Reading an antibody interface with acylphosphatase

The target, acylphosphatase: MSKLRAHMIVSGVVQGVGFRYTTQVKAKELGITGWVKNLPDGTVEIEAEAETIKLYRFIDLIKAGPRKFIQVDHVDLKTFEDLKGYDSFEIIH

The starting antibody Fv: VH: EVQLVESGGGLIQPGGSLRLSCAASGLTLSKYYHSWVRQAPGKGLEWVSVLEDSRQTSYAGSVKGRFTISRDNSKNTLYLQMNSLRAEDTAVYYCARHRFFGDNGVWGQGTTVTVSS VL: DIQMTQSPSSLSASVGDRVTITCRASQSIYGLVNWYQQKPGKAPKLLIYANKYLASGVPSRFSGSGSGTDFTLTISSLQPEDFATYYCQQFKLNSPYTFGPGTKVDIK

Structure prediction before any mutation:
């Protein structure tokens, strides 16, 4: 079972709207490990690791906006085969 | 009631330009990946371009540098600008909405482009 | 670019037959493959997404399998309405999406 790592910078109406909390909940439901944090420029940074199909499902969810009032305008997405070995999904600061 | 309706096809000479439109109803284009897929007469499907969001596009090697995918959110319309057209660009051009998972499989009816002298 | 091939290019089979169509990618695509059905004069219809998942309204006689570079669409009991051309398509990130060349299925 192949695992990948994704790095995302998420732009839009994504801070102060419950995005990080919603992302953590959805990540845990899908078995995604990694982290999410707000950046000073108003964007959100995500690192996510999972089996490839689960990771792509998670990326779709992020790009669509995981809740109705969260507006995701752009995701700068990169994927990597080198894993960092995250064991949980955490909101970090 | 999700619909995609392509338009702008026609007959054009080699070297010419044409802009295809794909009008969306019942969906917001900015929430999905959108593709142009073409099919030459009697041939298979060929992916042409995908627009993932306003800053991220991809093209087949055969059209890179000649075709540009874009979107106008105020008109909820996807475009394919086709320049330097060649005979091998003759095809039915389909617009399609997709994600990796879930709400997939919405295609337009196609619009025909014929490149001939 | 990831090249996709399909085998066979065409086949004929009887109603009730088990039909398999294979698709091969030039590199690992991690199961990131869709299968489409296209009937003459119509837009393609999604059958299977992400290798294994049936699209809405698709009969359970259709299934997808495989991993890595090799993938198979199976029709467990061919029906008259399954006369069509079938395409695989990869959607791996960081490369252009590509279709296989298609497999035409004729009903005897």

The site centres on a target helix carrying T52, I53, Y56, D60 and K63, beside strand residues L4, H74, V75 and L77. Antibody residues are marked VH or VL and numbered sequentially along each chain; unmarked residues are the target's. All structures and binding effects here are computed, not measured. Each design is built on the best so far, the incumbent, and compared with it.

1. Problem: Is predicted binding gained or reduced with VH F100S and VL Y53N? Solution: Greatly reduced. In the incumbent, VH F100 rests against Y56 and D60, and VL Y53 against I53. Both rings give way to small polar groups, which probably cover this helix poorly, though the model finds no reliable pose to inspect.

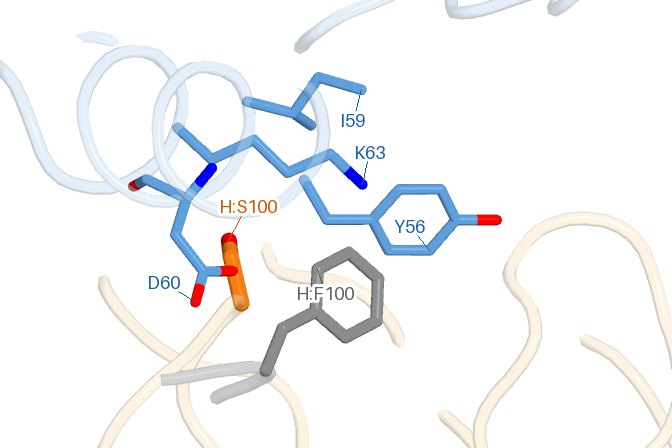
VH F100S laid onto the incumbent's pose near Y56, I59, D60 and K63, with the old side chain gray, the new one orange and target residues blue. Each close-up shows one of several predicted models, with close polar atoms joined by dashes; the text goes by what most predictions agree on, which may be fewer bonds.

2. Problem: Where do VH Y33F, VH F100Y and VL Y53L leave predicted binding? Solution: About level with the incumbent, which stays. VH F33 still meets K63 but cannot hydrogen-bond to D60. VH Y100 retains Y56 and D60 as neighbours while losing its backbone bond, and VL L53 leaves I53. A new hydrogen bond from VH K31 to the A64 backbone may offset these losses.

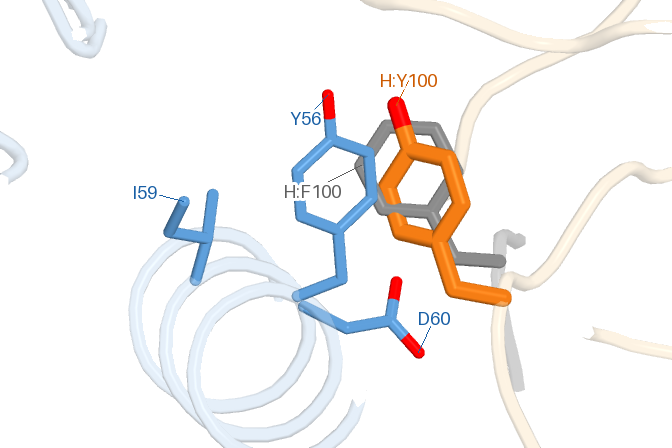
VH F100Y beside Y56, I59 and D60.

3. Problem: Do VH Y33M and VL N94D disrupt the modelled association? Solution: Yes, severely, and the pose becomes uncertain. Methionine lacks the ring and hydroxyl with which VH Y33 meets K63 and D60. Aspartate adds charge where VL N94 only grazes L77 and T79. Either could be costly.

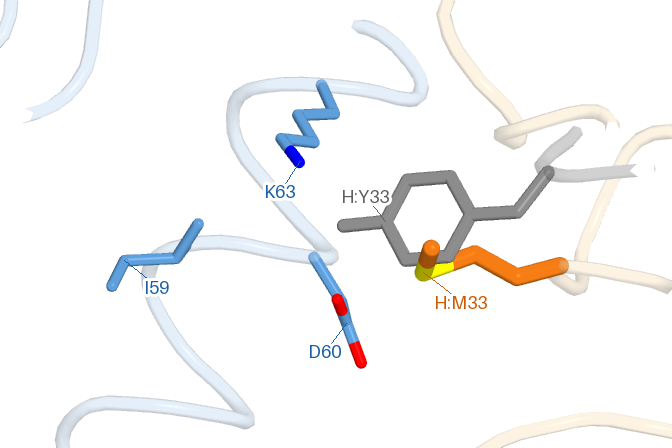
VH Y33M near I59, D60 and K63.

4. Problem: Are VH E52D, VL Y30L and VL L93I enhancing, neutral or detrimental for predicted affinity? Solution: Strongly detrimental, with no dependable pose. The shorter aspartate may miss the salt bridge that VH E52 makes with K63. Leucine cannot reproduce the hydrogen bond from VL Y30 to E81, and isoleucine reshapes the side chain lying against Y56 and L77.

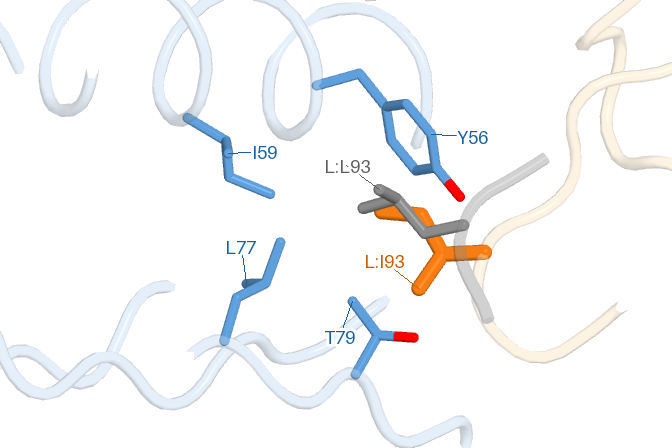
VL L93I among Y56, I59, L77 and T79.

5. Problem: Going by the predictions, would I regret ordering VH D53S with VL G31R? Solution: Probably; binding is expected to worsen. VH D53 hydrogen-bonds to H74 and the V75 backbone, which serine may not reach. Arginine adds bulk and positive charge where VL G31 just brushes I53. The new arrangement is unresolved.

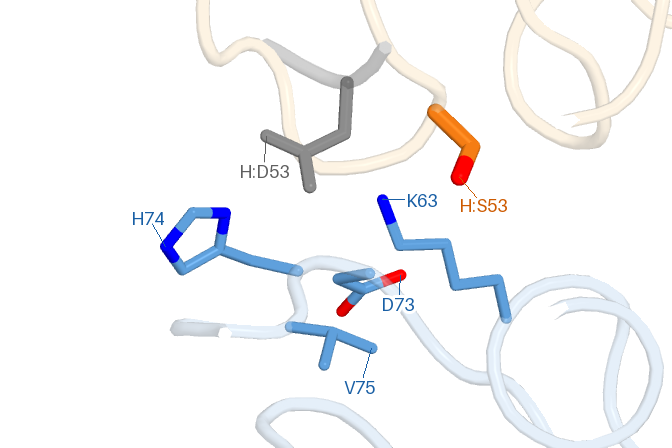
VH D53S laid onto the incumbent's pose near K63, D73, H74 and V75.

6. Problem: In the model, do VH E52P and VL L93Y tighten or loosen the complex? Solution: They loosen it greatly, leaving no trustworthy pose. Proline removes the salt-bridge partner of K63 and constrains the backbone. Tyrosine may be too large for the space VL L93 fills beside Y56 and L77.

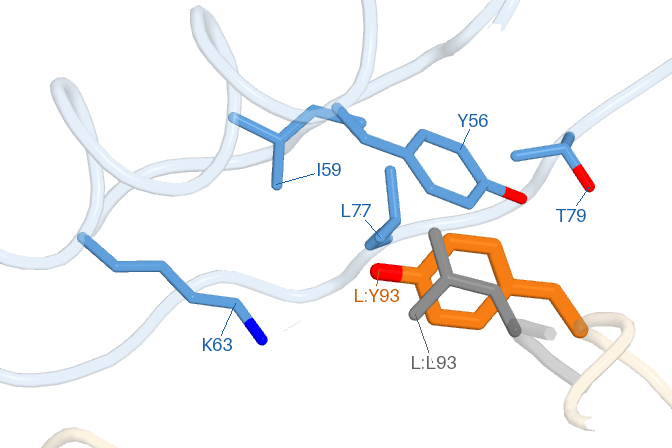
VL L93Y near Y56, I59, K63, L77 and T79.

7. Problem: Is predicted binding gained or reduced with VH R99K and VH F100L? Solution: Gained, and this design becomes the incumbent. VH K99 keeps a positive side chain against D60, as arginine did. VH L100 preserves the Y56 contact and the backbone bond to D60, while its side chain now leans on I59 instead of D60. Leucine may suit that nonpolar patch, but the swaps are not tested separately.

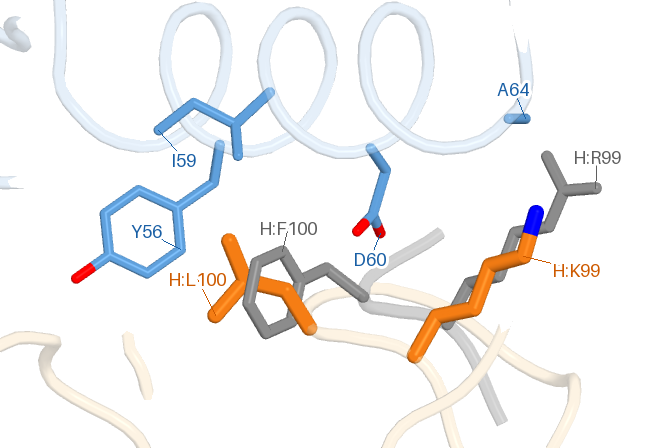
VH F100L and VH R99K near Y56, I59, D60 and A64.

8. Problem: Where do VH K31G, VL G31E and VL L93V leave predicted binding? Solution: Far ahead, so all three carry forward. VH position 31 gives up only faint contact with A64 and V72. VL E31 reaches M1, which glycine did not, and VL V93 keeps leucine's contacts with Y56 and L77, including the backbone bond to Y56.

Elsewhere, VH Q56 gains contact with H74 and a hydrogen bond to the V75 backbone, and VH F101 gains Y56. VH Y33 loses its hold on K63, and VH D53 its bond to H74. The benefit may come from this wider resettling; no single swap can claim it.

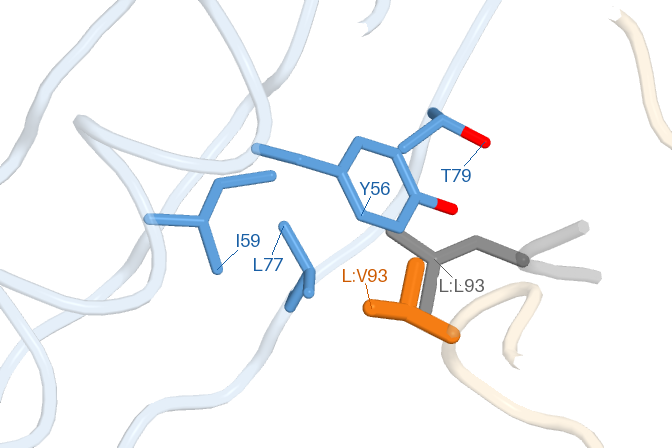
VL L93V among Y56, I59, L77 and T79.

9. Problem: Do VL E31S, VL V33L and VL F91I disrupt the modelled association? Solution: Yes, badly, and no convincing pose emerges. Serine may fall short of M1, and isoleucine removes the VL F91 ring from Y56. VL V33 has no lasting target contact, so any effect there is probably indirect.

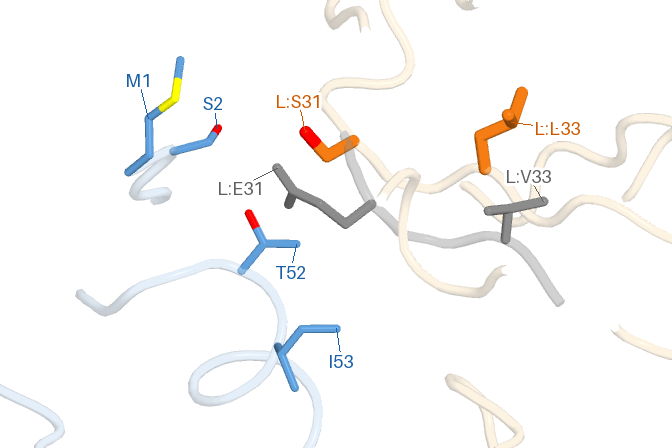
VL E31S and VL V33L near M1, S2, T52 and I53.

10. Problem: How would you classify the effect of VL E31D and VL K92R on predicted affinity? Solution: Strongly detrimental, although both preserve charge. Aspartate has less reach toward M1, and arginine brings a broader tip where VL K92 skims Y56. With the pose uncertain, these modest contacts do not explain so large a drop.

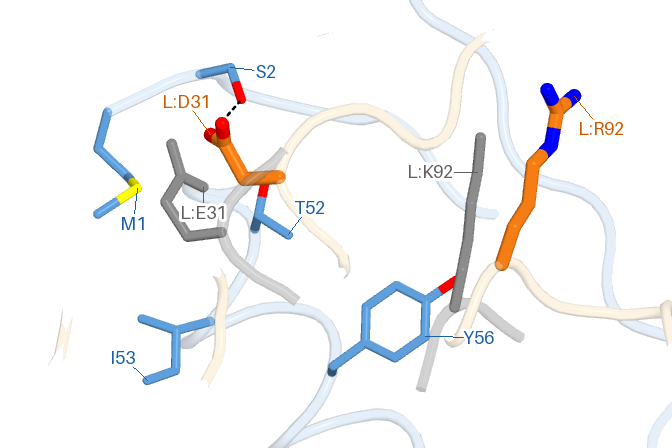
VL E31D and VL K92R near M1, S2, T52, I53 and Y56.

11. Problem: Would I regret ordering VH S54P, VL Y30R and VL A50S? Solution: Probably; predicted binding is much worse. Like tyrosine, VL R30 touches L4 and T52, and it adds a salt bridge to E81 and hydrogen bonds to S2, T52 and the K3 backbone. But VH P54 leaves V72 and D73, and VL S50 nearly lets go of I53. VH Q56 loses H74 and V75, and VH F101 loses Y56, while VH Y33 regains K63 and VH D53 regains H74. The new polar bonds apparently fail to repay the losses.

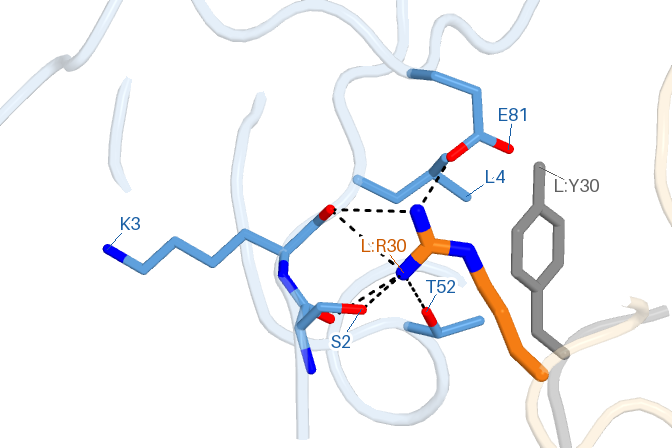
VL Y30R among S2, K3, L4, T52 and E81.

12. Problem: Do VH L100N and VL E31I tighten or loosen the modelled complex? Solution: They loosen it sharply, and its geometry is unclear. Asparagine is near leucine in size but offers a polar amide to the Y56 ring, plausibly a poor match. Isoleucine removes the charge beside M1.

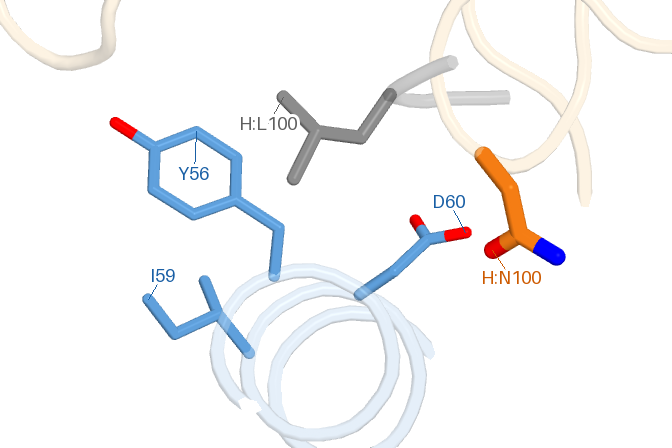
VH L100N laid onto the incumbent's pose near Y56, I59 and D60.

13. Problem: Is predicted binding gained or reduced with VH Y33F, VH S54V and VH L100V? Solution: Greatly reduced, without a reliable pose. VH Y33 now only grazes D60 and K63, and the same swap appeared in the level design 2. Valine might crowd V72 and D73 at VH 54, or be too short to cover Y56 from VH 100.

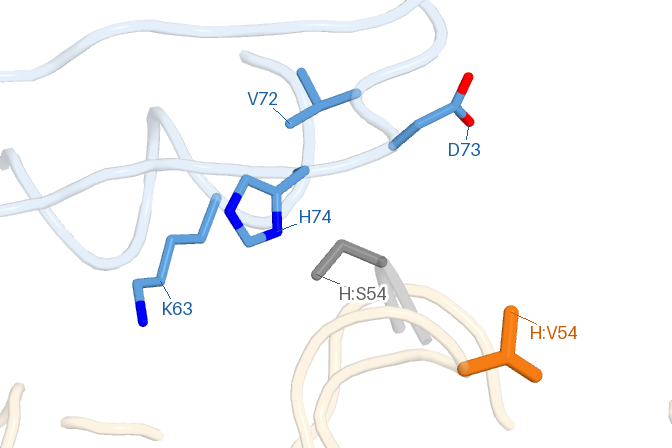
VH S54V laid onto the incumbent's pose near K63, V72, D73 and H74.

14. Problem: Where do VH Y33E, VL E31R and VL N94H leave predicted binding? Solution: Far behind the incumbent, with the pose in doubt. VH E33 could repel D60, and VL R31 reverses the charge beside M1. Histidine may not preserve the hydrogen bond that VL N94 now makes to the L77 backbone.

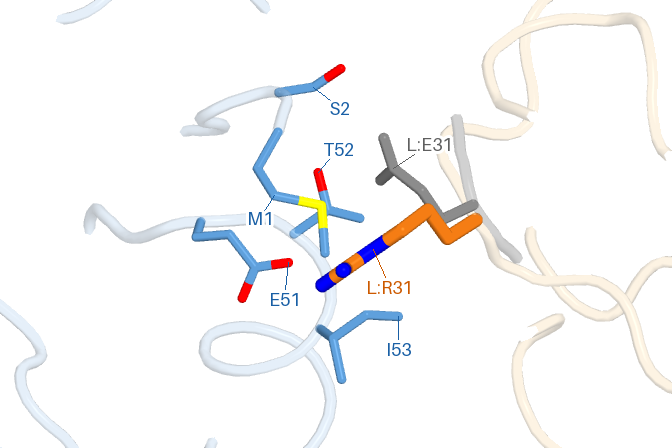
VL E31R laid onto the incumbent's pose near M1, S2, E51, T52 and I53.

15. Problem: Do VL Y30I and VL N94S disrupt the modelled association? Solution: Yes, severely. VL I30 still touches L4 and E81 but loses tyrosine's T52 contact and its hydrogen bond to E81. VL S94 no longer bonds to L77. Although VL Y53 picks up I53, VL A50 leaves it, VL L32 leaves T52, and VH L100 loses its backbone bond to D60. Weakening the rim seems to unsettle the centre.

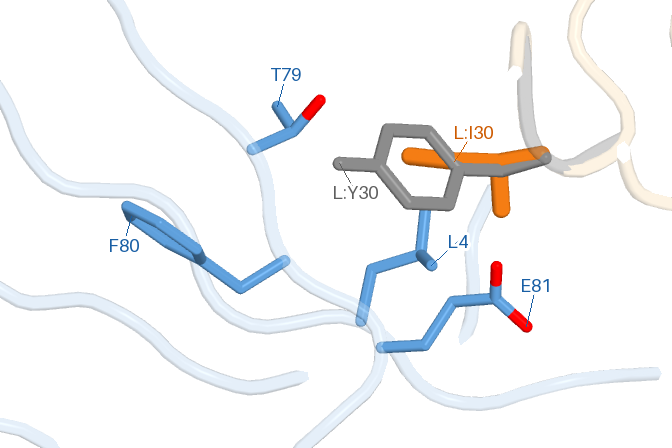
VL Y30I near L4, T79, F80 and E81, with the old binder laid onto the new pose.

16. Problem: Are VH Y33H, VH L100D and VL K92R enhancing, neutral or detrimental for predicted affinity? Solution: Strongly detrimental, and no pose is credible. Aspartate replaces leucine's nonpolar contact with Y56 and puts a negative charge beside D60, a plausible repulsion. The other swaps alter only marginal contacts but cannot be cleared.

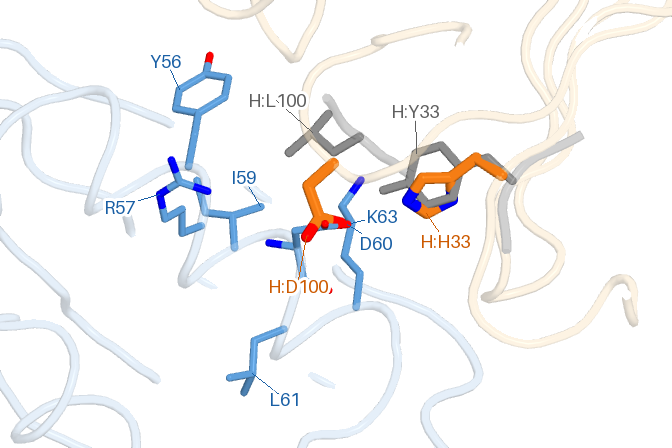
VH L100D and VH Y33H laid onto the incumbent's pose near Y56, R57, D60 and K63.

17. Problem: Would I regret ordering VH Y33I, VL Y30L and VL E31R? Solution: Probably; predicted binding falls steeply, and the pose is unsettled. VL L30 lacks the hydroxyl that bonds to E81, and VL R31 again reverses the charge near M1. VH I33 removes a ring that only skims D60 and K63.

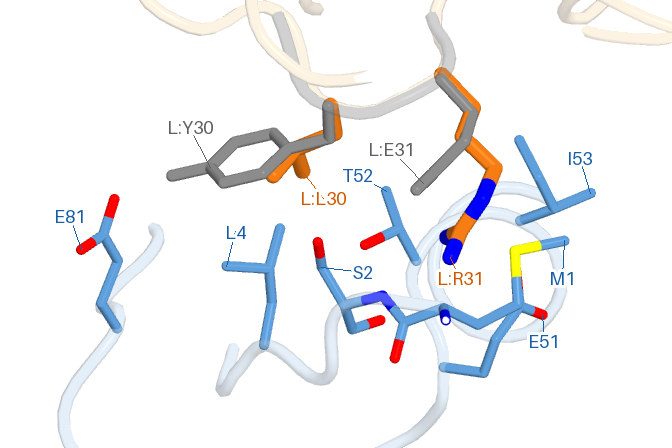
VL Y30L and VL E31R laid onto the incumbent's pose near M1, L4, T52, I53 and E81.

18. Problem: In the model, do VH K99N, VH F101Y and VL N94V tighten or loosen the complex? Solution: They loosen it greatly, with no firm pose. VH N99 removes the positive charge beside D60, and VH Y101 adds a hydroxyl where phenylalanine nestles against I53, Y56 and R57. VL V94 has no side-chain amide to offer the L77 backbone.

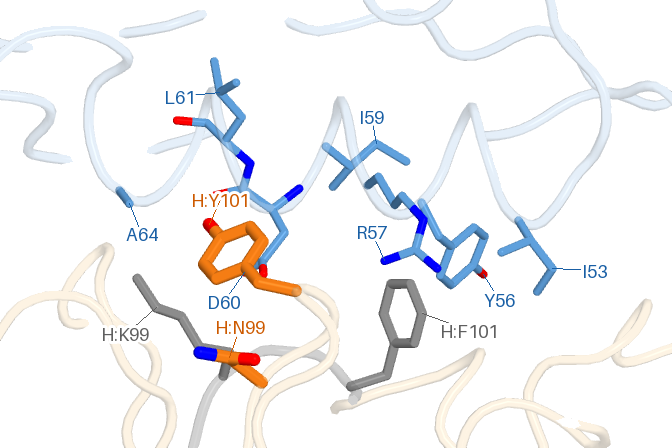
VH F101Y and VH K99N laid onto the incumbent's pose near I53, Y56, R57 and D60.

The best overall is design 8, carrying VH K31G, VH R99K, VH F100L, VL G31E and VL L93V. It is predicted to bind far better than the start, with a confidently modelled interface.

Its sequence: VH: EVQLVESGGGLIQPGGSLRLSCAASGLTLSGYYHSWVRQAPGKGLEWVSVLEDSRQTSYAGSVKGRFTISRDNSKNTLYLQMNSLRAEDTAVYYCARHKLFGDNGVWGQGTTVTVSS VL: DIQMTQSPSSLSASVGDRVTITCRASQSIYELVNWYQQKPGKAPKLLIYANKYLASGVPSRFSGSGSGTDFTLTISSLQPEDFATYYCQQFKVNSPYTFGPGTKVDIK

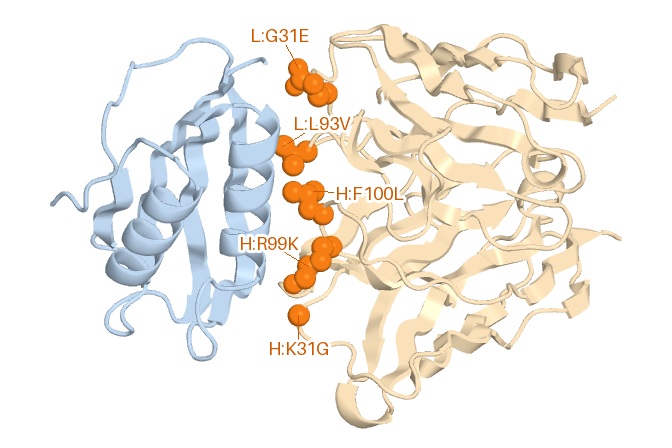
The final complex, target pale blue and binder pale orange, with side chains that differ from the start as orange spheres.

What does this target want? The predictions favor a nonpolar cradle around Y56: leucine at VH 100 and VL 32, phenylalanine at VH 101 and VL 91, and valine at VL 93, with VL A50 against I53. Backbone hydrogen bonds from VH 100 to D60 and from VL 93 to Y56 secure this centre.

Around it, they favor complementary charges, VH K99 by D60 and VH E52 by K63. VH Q56 and VL N94 offer amides to the backbone at V75 and L77, and small VH S54 fits against V72 and D73. VL Y30 supplies a ring for L4 and T52 and a hydroxyl for E81, while VL E31 reaches M1.

Since swaps always come in groups, the cautions are inferences. The predictions argue against small or polar replacements at VH 100, arginine at VL 31, and giving up VH E52, VL Y30 or VL N94. Neither conserving charge nor adding hydrogen bonds guarantees that the modelled fit survives.